# Reviewing nanobody edits against an Amygdaloideae PCNA protein

This site posed a mixed chemical problem: its exposed β-strands set hydrophobic side chains among aspartates and arginines, so a binder had to cover a greasy surface while accommodating both kinds of charge. The target was a proliferating cell nuclear antigen (PCNA) N-terminal domain-containing protein from Amygdaloideae, and the binder was a 119-residue nanobody.

Target sequence: MFGLSIDQGAVRLLRRAVAPFIQMPCFYGKMYISPDDLTFIAASTPNPTVHNPSVVTTLRLRPSFFSNFNCDESLCLVVDLNHLYHILCLARDDDYLGIYGNGTHDRISIVLLGAATRDFRDADMDVVSIHHGQMNVPQFQYEYQVIVGIPSMLFRTSIVELHQFGVTVFAEVTDTQVKFSVGNEQVVFSKELEQCVIGGAVSEDPVSLVFSLWHVQAMVHASAVSDRVWLLGQSNGLHVMLNCPVGESGNRMFYFG

Starting nanobody: EVQLVESGGGLVQPGGSLRLSCAASGFTISDYRMSWVRQAPGKGLEWIGRIYSKGRLLYNPSLQSLVTISRDNSKNTLYLQMNSLRAEDTATYYCARTDESRPIWTDYWGQGTTVTVSS

Modelled complex:
Amino acid sequence: MFGLSIDQGAVRLLRRAVAPFIQMPCFYGKMYISPDDLTFIAASTPNPTVHNPSVVTTLRLRPSFFSNFNCDESLCLVVDLNHLYHILCLARDDDYLGIYGNGTHDRISIVLLGAATRDFRDADMDVVSIHHGQMNVPQFQYEYQVIVGIPSMLFRTSIVELHQFGVTVFAEVTDTQVKFSVGNEQVVFSKELEQCVIGGAVSEDPVSLVFSLWHVQAMVHASAVSDRVWLLGQSNGLHVMLNCPVGESGNRMFYFG
Amino acid sequence: EVQLVESGGGLVQPGGSLRLSCAASGFTISDYRMSWVRQAPGKGLEWIGRIYSKGRLLYNPSLQSLVTISRDNSKNTLYLQMNSLRAEDTATYYCARTDESRPIWTDYWGQGTTVTVSS
Repeated sequence: MFGLSIDQGAVRLLRRAVAPFIQMPCFYGKMYISPDDLTFIAASTPNPTVHNPSVVTTLRLRPSFFSNFNCDESLCLVVDLNHLYHILCLARDDDYLGIYGNGTHDRISIVLLGAATRDFRDADMDVVSIHHGQMNVPQFQYEYQVIVGIPSMLFRTSIVELHQFGVTVFAEVTDTQVKFSVGNEQVVFSKELEQCVIGGAVSEDPVSLVFSLWHVQAMVHASAVSDRVWLLGQSNGLHVMLNCPVGESGNRMFYFG
Repeated sequence: EVQLVESGGGLVQPGGSLRLSCAASGFTISDYRMSWVRQAPGKGLEWIGRIYSKGRLLYNPSLQSLVTISRDNSKNTLYLQMNSLRAEDTATYYCARTDESRPIWTDYWGQGTTVTVSS
């Protein structure tokens, strides 16, 4: 069994952190609970009619995100992310919100308490299936050599503008700048102008990273939660990850490649 | 008229036990979800657990070793048995009613009963 709770305005942050999931065609996800964290994992499935790429996204929340976090054993529960988000939309920002699993793990109970309003509300979510054991996501095993930080507002406006011209972004990273290209359109972020920070294995020679805007609205929602987003890449360009911080204790990540 | 009246609070020594009662009137408790909630001085609310209309129980796992929820339908009364009490269990304890047919809808809290754990 498990139990976790939040209050004091953290409900708004949790709602915003979950919102990117509903911007993608992935209504079911894995809710992984361990003594170390709560992690939601979803993958968009390619639709043969639309030919969209598969993208893995995760939301990781460490125990310090919660006012109370109790977990006896590691569990992986398949849940309806739309239902979770809907319940979070019913919560007020200053509500107590608790999430509890029973010993049979067939349901998750969500409890909302409004002390000022004297409201007590609860909802049960069905668990589609249960898996025991450690979370095994191959994307978590990649090491990244290139790190770029971009102010979230600049990132959002740039990807929305570039999305008008296509979905494949070529990001060229040097020790002085980052350039996003989609088709013939470009956006440049200059280190000197404080439009980005750049670290890792970089030089005057560009490192080319590739990522997708197919789920641009999910990325817009994820980047709205913090002041800066982080684009990480391997020097060979095979694997790219976008990390959108969630407060001090969480991360929304998108894995490309 | 719906009323929930908690009782059984008081001063107890660390390691001691206490049984709280919530007497319900104006409705039948077995038709509703019934919960216990507590609030320590200067702290936020903490949900303790719930009994469903059919008798199934769910506990906050941080408290499960300390508490047992039960009811007596003939007395229309909800109970909270607390054992091995610690100073941090000092709080006002409330019972609450939720409509079983409206899964996110609560309409009544009790006035609360205060438990003080102190040597």

All structures, and all verdicts on whether an edit helped, hurt or preserved binding, were computed rather than measured. Numbering is sequential along each chain and follows no antibody scheme.

At the start, the binder's framework residues Val37, Leu45, Trp47 and Trp109 covered a patch that included target Val111, Leu113 and Phe120. Binder Arg33 and Arg50 paired with target Asp122 and Asp124.

## Asp99→Pro and Pro103→Glu

In silico, Asp99→Pro with Pro103→Glu raised affinity for the target. In the binder's CDR3, position 99 had no lasting contact before or after, and position 103 only grazed target Asp122 either way. Relocating a proline may have reshaped the loop, but the contacts did not explain the gain. This mutant became the incumbent.

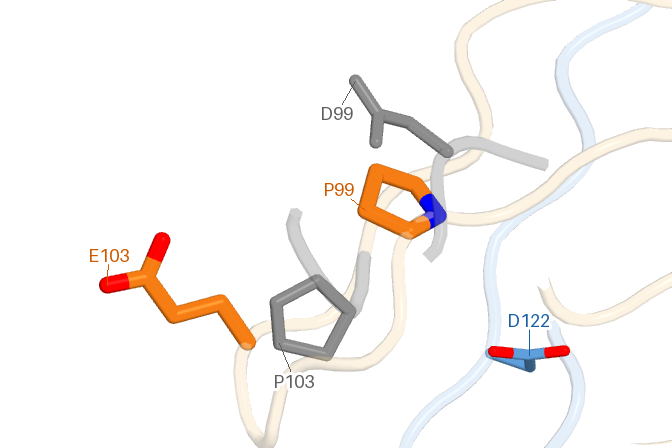
Asp99→Pro and Pro103→Glu with target Asp122; old side chains are gray, new ones orange and target residues blue. In every panel, a dashed line is a polar contact in that particular model; some don't hold up in repeat predictions, and the text doesn't count them.

## Ile104→Leu and Trp105→Ser

Under Ile104→Leu and Trp105→Ser, predicted binding was better. In CDR3, Leu104 kept the isoleucine's contacts with target Leu112 and Arg121 through Ala123, and also reached target Leu90. Binder Trp105 had merely skimmed the surface, whereas Ser105 formed a main-chain hydrogen bond with the backbone of target Asp122. Either added hydrophobic contact or closer strand pairing could have been responsible. Both edits were carried forward.

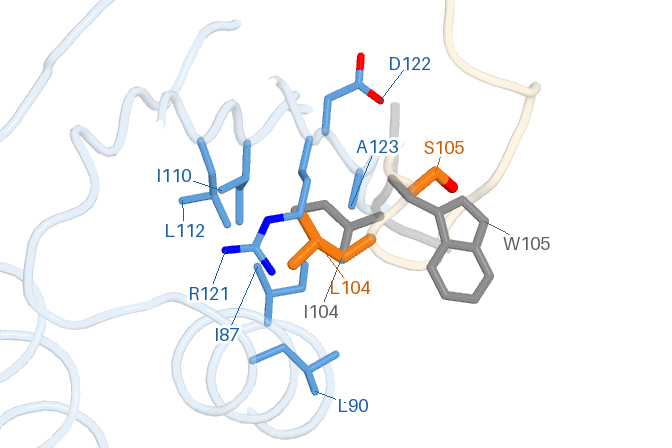
Ile104→Leu and Trp105→Ser with target Leu90, Leu112, Arg121, Asp122 and their neighbors.

## Ser35→Arg

The computed affinity of the Ser35→Arg mutant came out far behind the incumbent's. This CDR1 position still lay against target Phe120 and gained a salt bridge to target Asp122, but binder Thr98 lost its contact with Phe120. The long side chain probably crowded a spot suited to a small one, and the serine was kept.

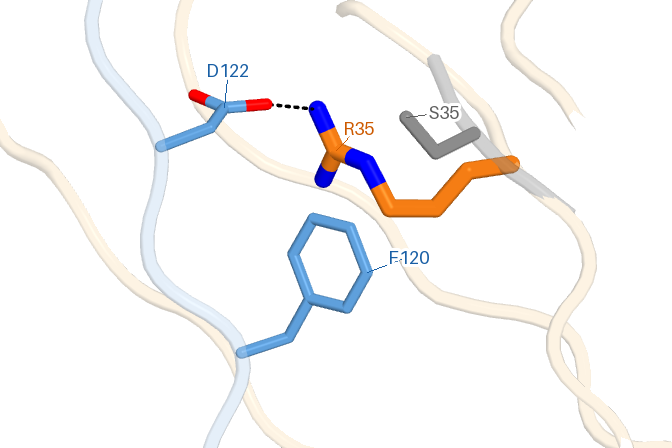
Ser35→Arg with target Phe120 and Asp122.

## Leu58→Gly

Modeled next was Leu58→Gly, which appeared to impair binding severely. The CDR2 leucine had rested on target Tyr100 and Gly101, while glycine held no stable contact. Binder Arg50 also lost its hydrogen bond to target Ser109. Removing the side chain likely cost both nonpolar packing and local order, and the incumbent stood.

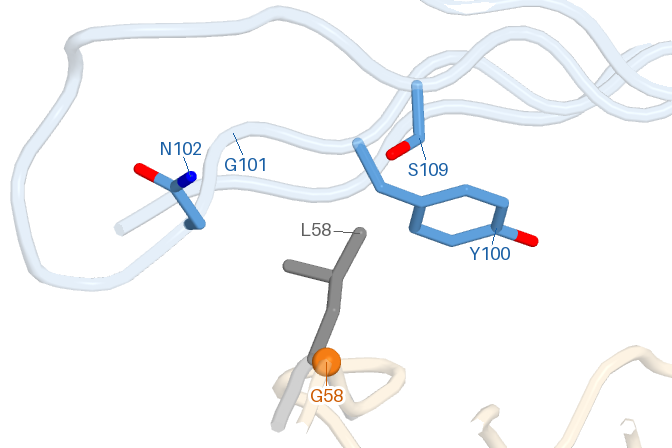
Leu58→Gly with target Tyr100, Gly101, Asn102 and Ser109.

## Leu58→Phe and Thr98→Tyr

When Leu58→Phe and Thr98→Tyr were introduced, predicted binding was greatly weakened. Binder Phe58 kept the leucine's partners and spread to target Asn102, Arg107 and Ser109. In CDR3, Tyr98 stayed on target Phe120 but lost the threonine's packing and hydrogen bond with target Asp122. Either ring may have been too bulky, and neither was kept.

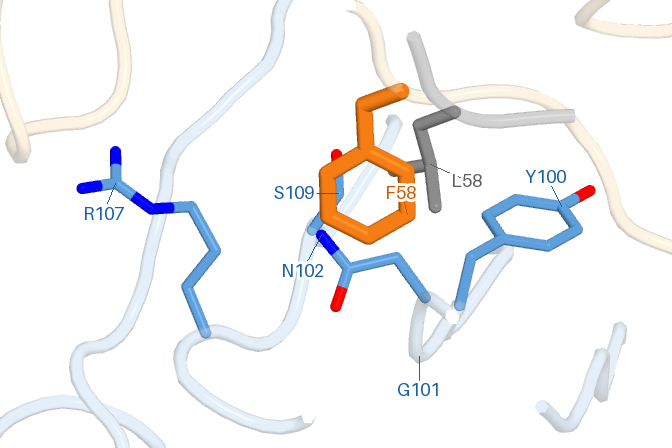
Leu58→Phe with target Tyr100, Gly101, Asn102, Arg107 and Ser109.

## Arg50→Gly and Leu58→Asp

As for Arg50→Gly with Leu58→Asp, the modeled nanobody ended up binding far worse. Glycine erased CDR2's salt bridges from position 50 to target Asp122 and Asp124, along with the hydrogen bond to target Ser109. Binder Asp58 gave up the packing on target Tyr100 and Gly101. Both losses plausibly mattered, though their shares could not be separated, and the pair was dropped.

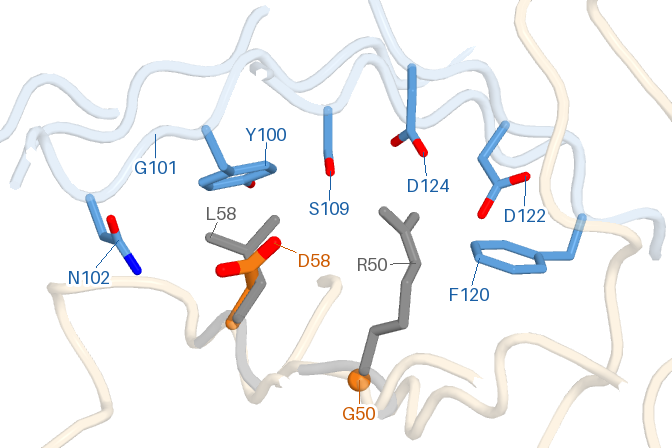
Arg50→Gly and Leu58→Asp with target residues including Tyr100, Ser109, Asp122 and Asp124.

## Arg102→Trp and Leu104→Tyr

In silico, Arg102→Trp with Leu104→Tyr lowered affinity. In the incumbent's CDR3, Arg102 had formed a salt bridge with target Asp126 and a backbone hydrogen bond to target His83; tryptophan lay only against target Ala123. Binder Tyr104 retained target Leu90 and hydrogen-bonded to target His86, but left the leucine's other partners. The rings may have pushed the loop off the target strand, since binder Ser105 lost its backbone pairing too. Neither edit was kept.

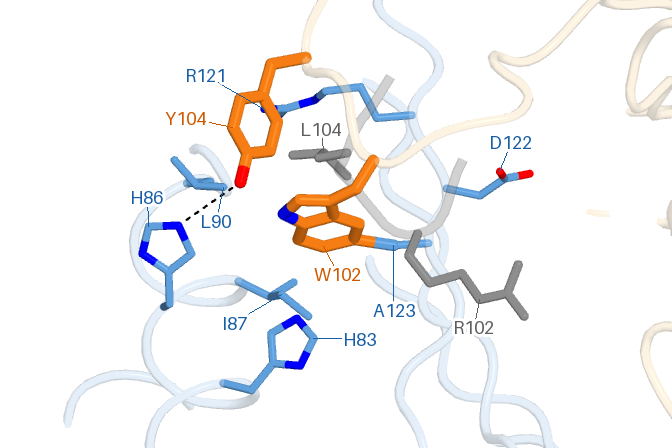
Arg102→Trp and Leu104→Tyr, with the old binder overlaid on the new pose, near target His83, His86, Leu90 and Ala123.

## Ser101→Thr

Under Ser101→Thr, predicted binding was essentially unaffected. Both residues only brushed target Asp124 from CDR3, so the extra methyl group presumably had little to engage or disturb. The incumbent kept its serine.

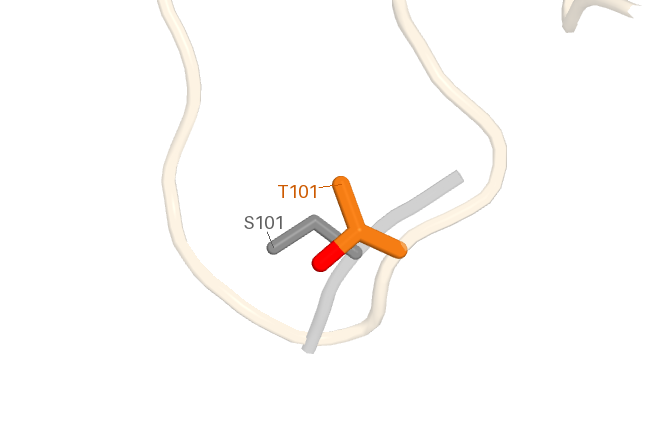
Ser101→Thr, with no target residue near enough to draw.

## Arg50→His and Arg102→Ile

The computed affinity of the Arg50→His and Arg102→Ile mutant fell far behind the incumbent's. No reliable pose emerged, so its contacts could not be read. The binder's arginines had paired with target Asp122, Asp124 and Asp126, and neither a mostly neutral histidine nor an isoleucine would be expected to replace that charge. The incumbent remained.

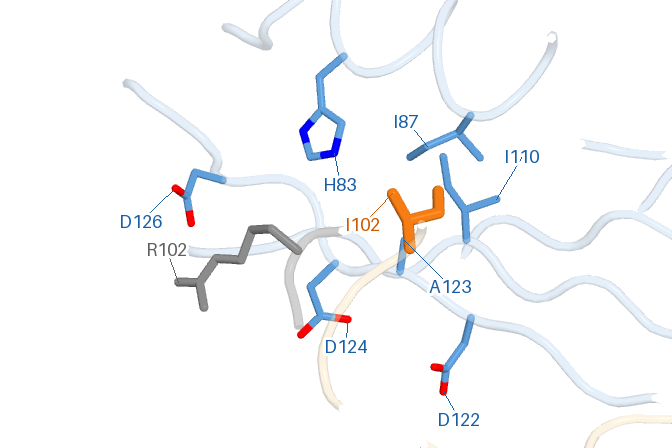
Arg102→Ile, with the mutant overlaid on the earlier pose, near target His83, Asp122, Asp124 and Asp126.

## Leu58→Asn and Ser105→Leu

Modeled together, Leu58→Asn and Ser105→Leu appeared to impair binding sharply. Binder Asn58 traded packing on target Tyr100 and Gly101 for a hydrogen bond to target Ser109. Binder Leu105, like the original tryptophan, lacked the backbone bond to target Asp122, suggesting that bulk here hindered strand pairing. Either edit could have caused the decline, and both were discarded.

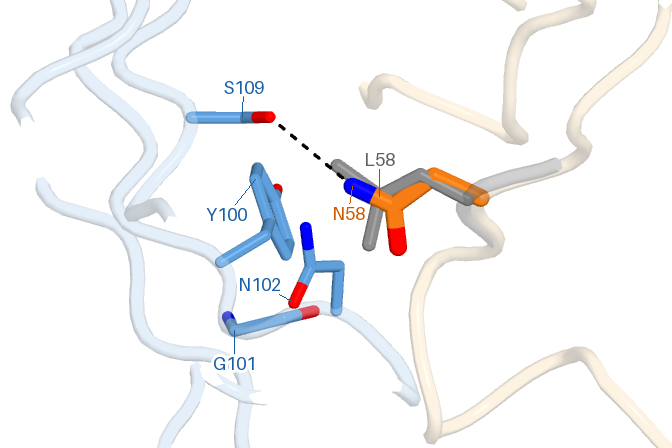
Leu58→Asn with target Tyr100, Gly101, Asn102 and Ser109.

## Ser35→Thr and Leu58→Gly

When Ser35→Thr and Leu58→Gly were introduced into the incumbent, modeled binding was much weaker. Binder Thr35 preserved the contact with target Phe120, while Gly58 again lost target Tyr100 and Gly101. The glycine alone had already been very costly, so this discarded mutant showed only that threonine did not rescue it.

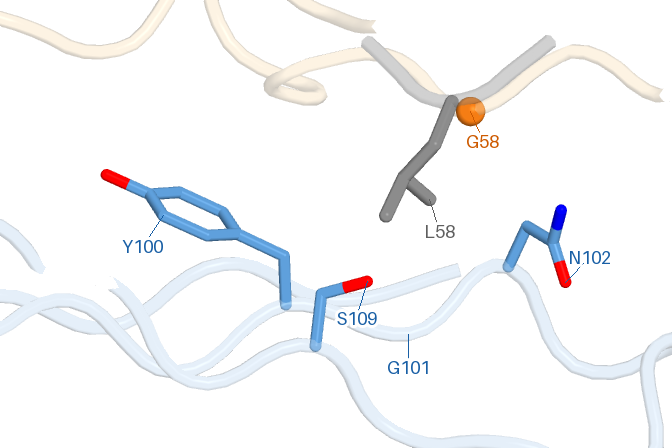
Leu58→Gly beside target Tyr100, Gly101, Asn102 and Ser109.

## Glu100→Gly and Leu104→Asn

As for Glu100→Gly with Leu104→Asn, the nanobody was predicted to bind worse. Binder position 100 scarcely met the target in either form, but Asn104 lost all of the leucine's steady contacts. A short amide probably suited target Leu90 and Leu112 poorly, although glycine may also have loosened CDR3. Neither edit was retained.

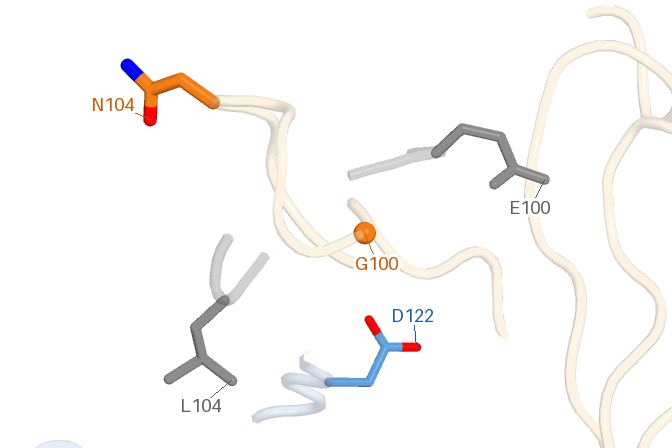
Glu100→Gly and Leu104→Asn, with the old binder overlaid on the new pose, near target Asp122.

## Thr98→Arg and Glu103→Tyr

In silico, Thr98→Arg with Glu103→Tyr left affinity about the same. Binder Arg98 gained a salt bridge to target Asp122 and a hydrogen bond to the backbone of target Phe120, while binder position 103 stayed peripheral. The gains may have been offset, as binder Arg50 lost packing on target Asp122 and binder Arg33 neared the similarly charged target Arg107. The incumbent was unchanged.

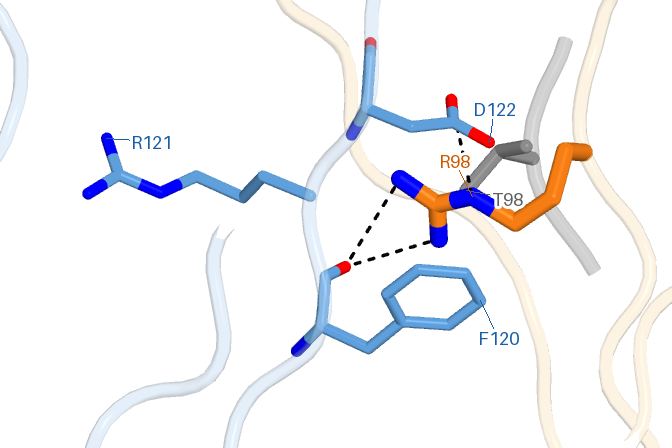
Thr98→Arg with target Phe120, Arg121 and Asp122.

## Leu104→His

Under Leu104→His, computed binding was worse. The histidine hydrogen-bonded to target Asp122 but no longer reached target Leu90, Leu112, Arg121 or Ala123. This isolated edit suggested that polar bonds could not repay the lost packing, so the leucine stayed.

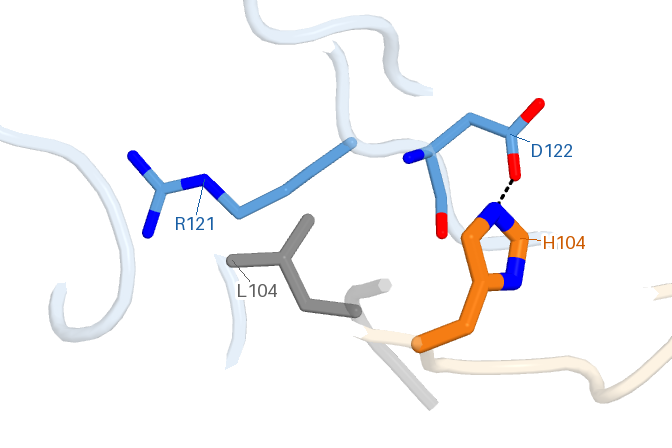
Leu104→His, with the old binder overlaid on the new pose, near target Arg121 and Asp122.

## Asp107→Gly

The predicted affinity of the Asp107→Gly mutant came out ahead of the incumbent's. The CDR3 aspartate had made only glancing contact with target Phe120, whereas glycine hydrogen-bonded to it, backbone to backbone. Losing the side chain may have let the main chain settle against the target strand. The edit was kept.

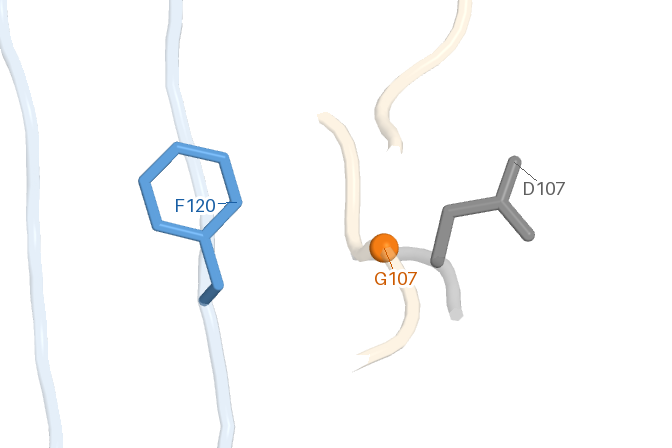
Asp107→Gly with target Phe120.

## What the target wants from a binder

The best design overall carried Asp99→Pro, Pro103→Glu, Ile104→Leu, Trp105→Ser and Asp107→Gly, all in CDR3. It was predicted to bind far better than the start, with a confidently modeled interface.

Final nanobody: EVQLVESGGGLVQPGGSLRLSCAASGFTISDYRMSWVRQAPGKGLEWIGRIYSKGRLLYNPSLQSLVTISRDNSKNTLYLQMNSLRAEDTATYYCARTPESRELSTGYWGQGTTVTVSS

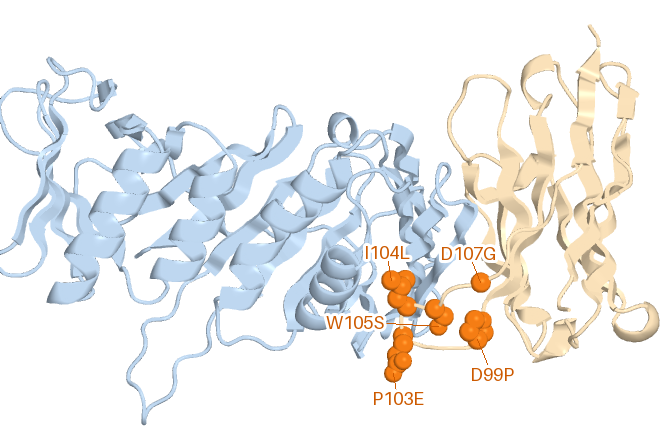
The final complex, with the target pale blue, the binder pale orange and side chains that differ from the start as orange spheres.

The predictions favored leucine at binder position 58, against target Tyr100, and at 104, against target Leu90 and Leu112. They also favored keeping binder Arg50 and Arg102 opposite the target's aspartates, although neither was edited alone. Small residues suited binder positions 105 and 107, where serine and glycine paired with the backbone of target Asp122 and Phe120; only the glycine's benefit was isolated. The hydrophobic framework contacts largely persisted but were never edited.

The predictions argued against arginine at binder position 35, glycine at 58, and polar or aromatic replacements for either leucine, though most of those replacements came in paired edits. New salt bridges and hydrogen bonds did not improve predicted binding when they came at the cost of these leucines' packing.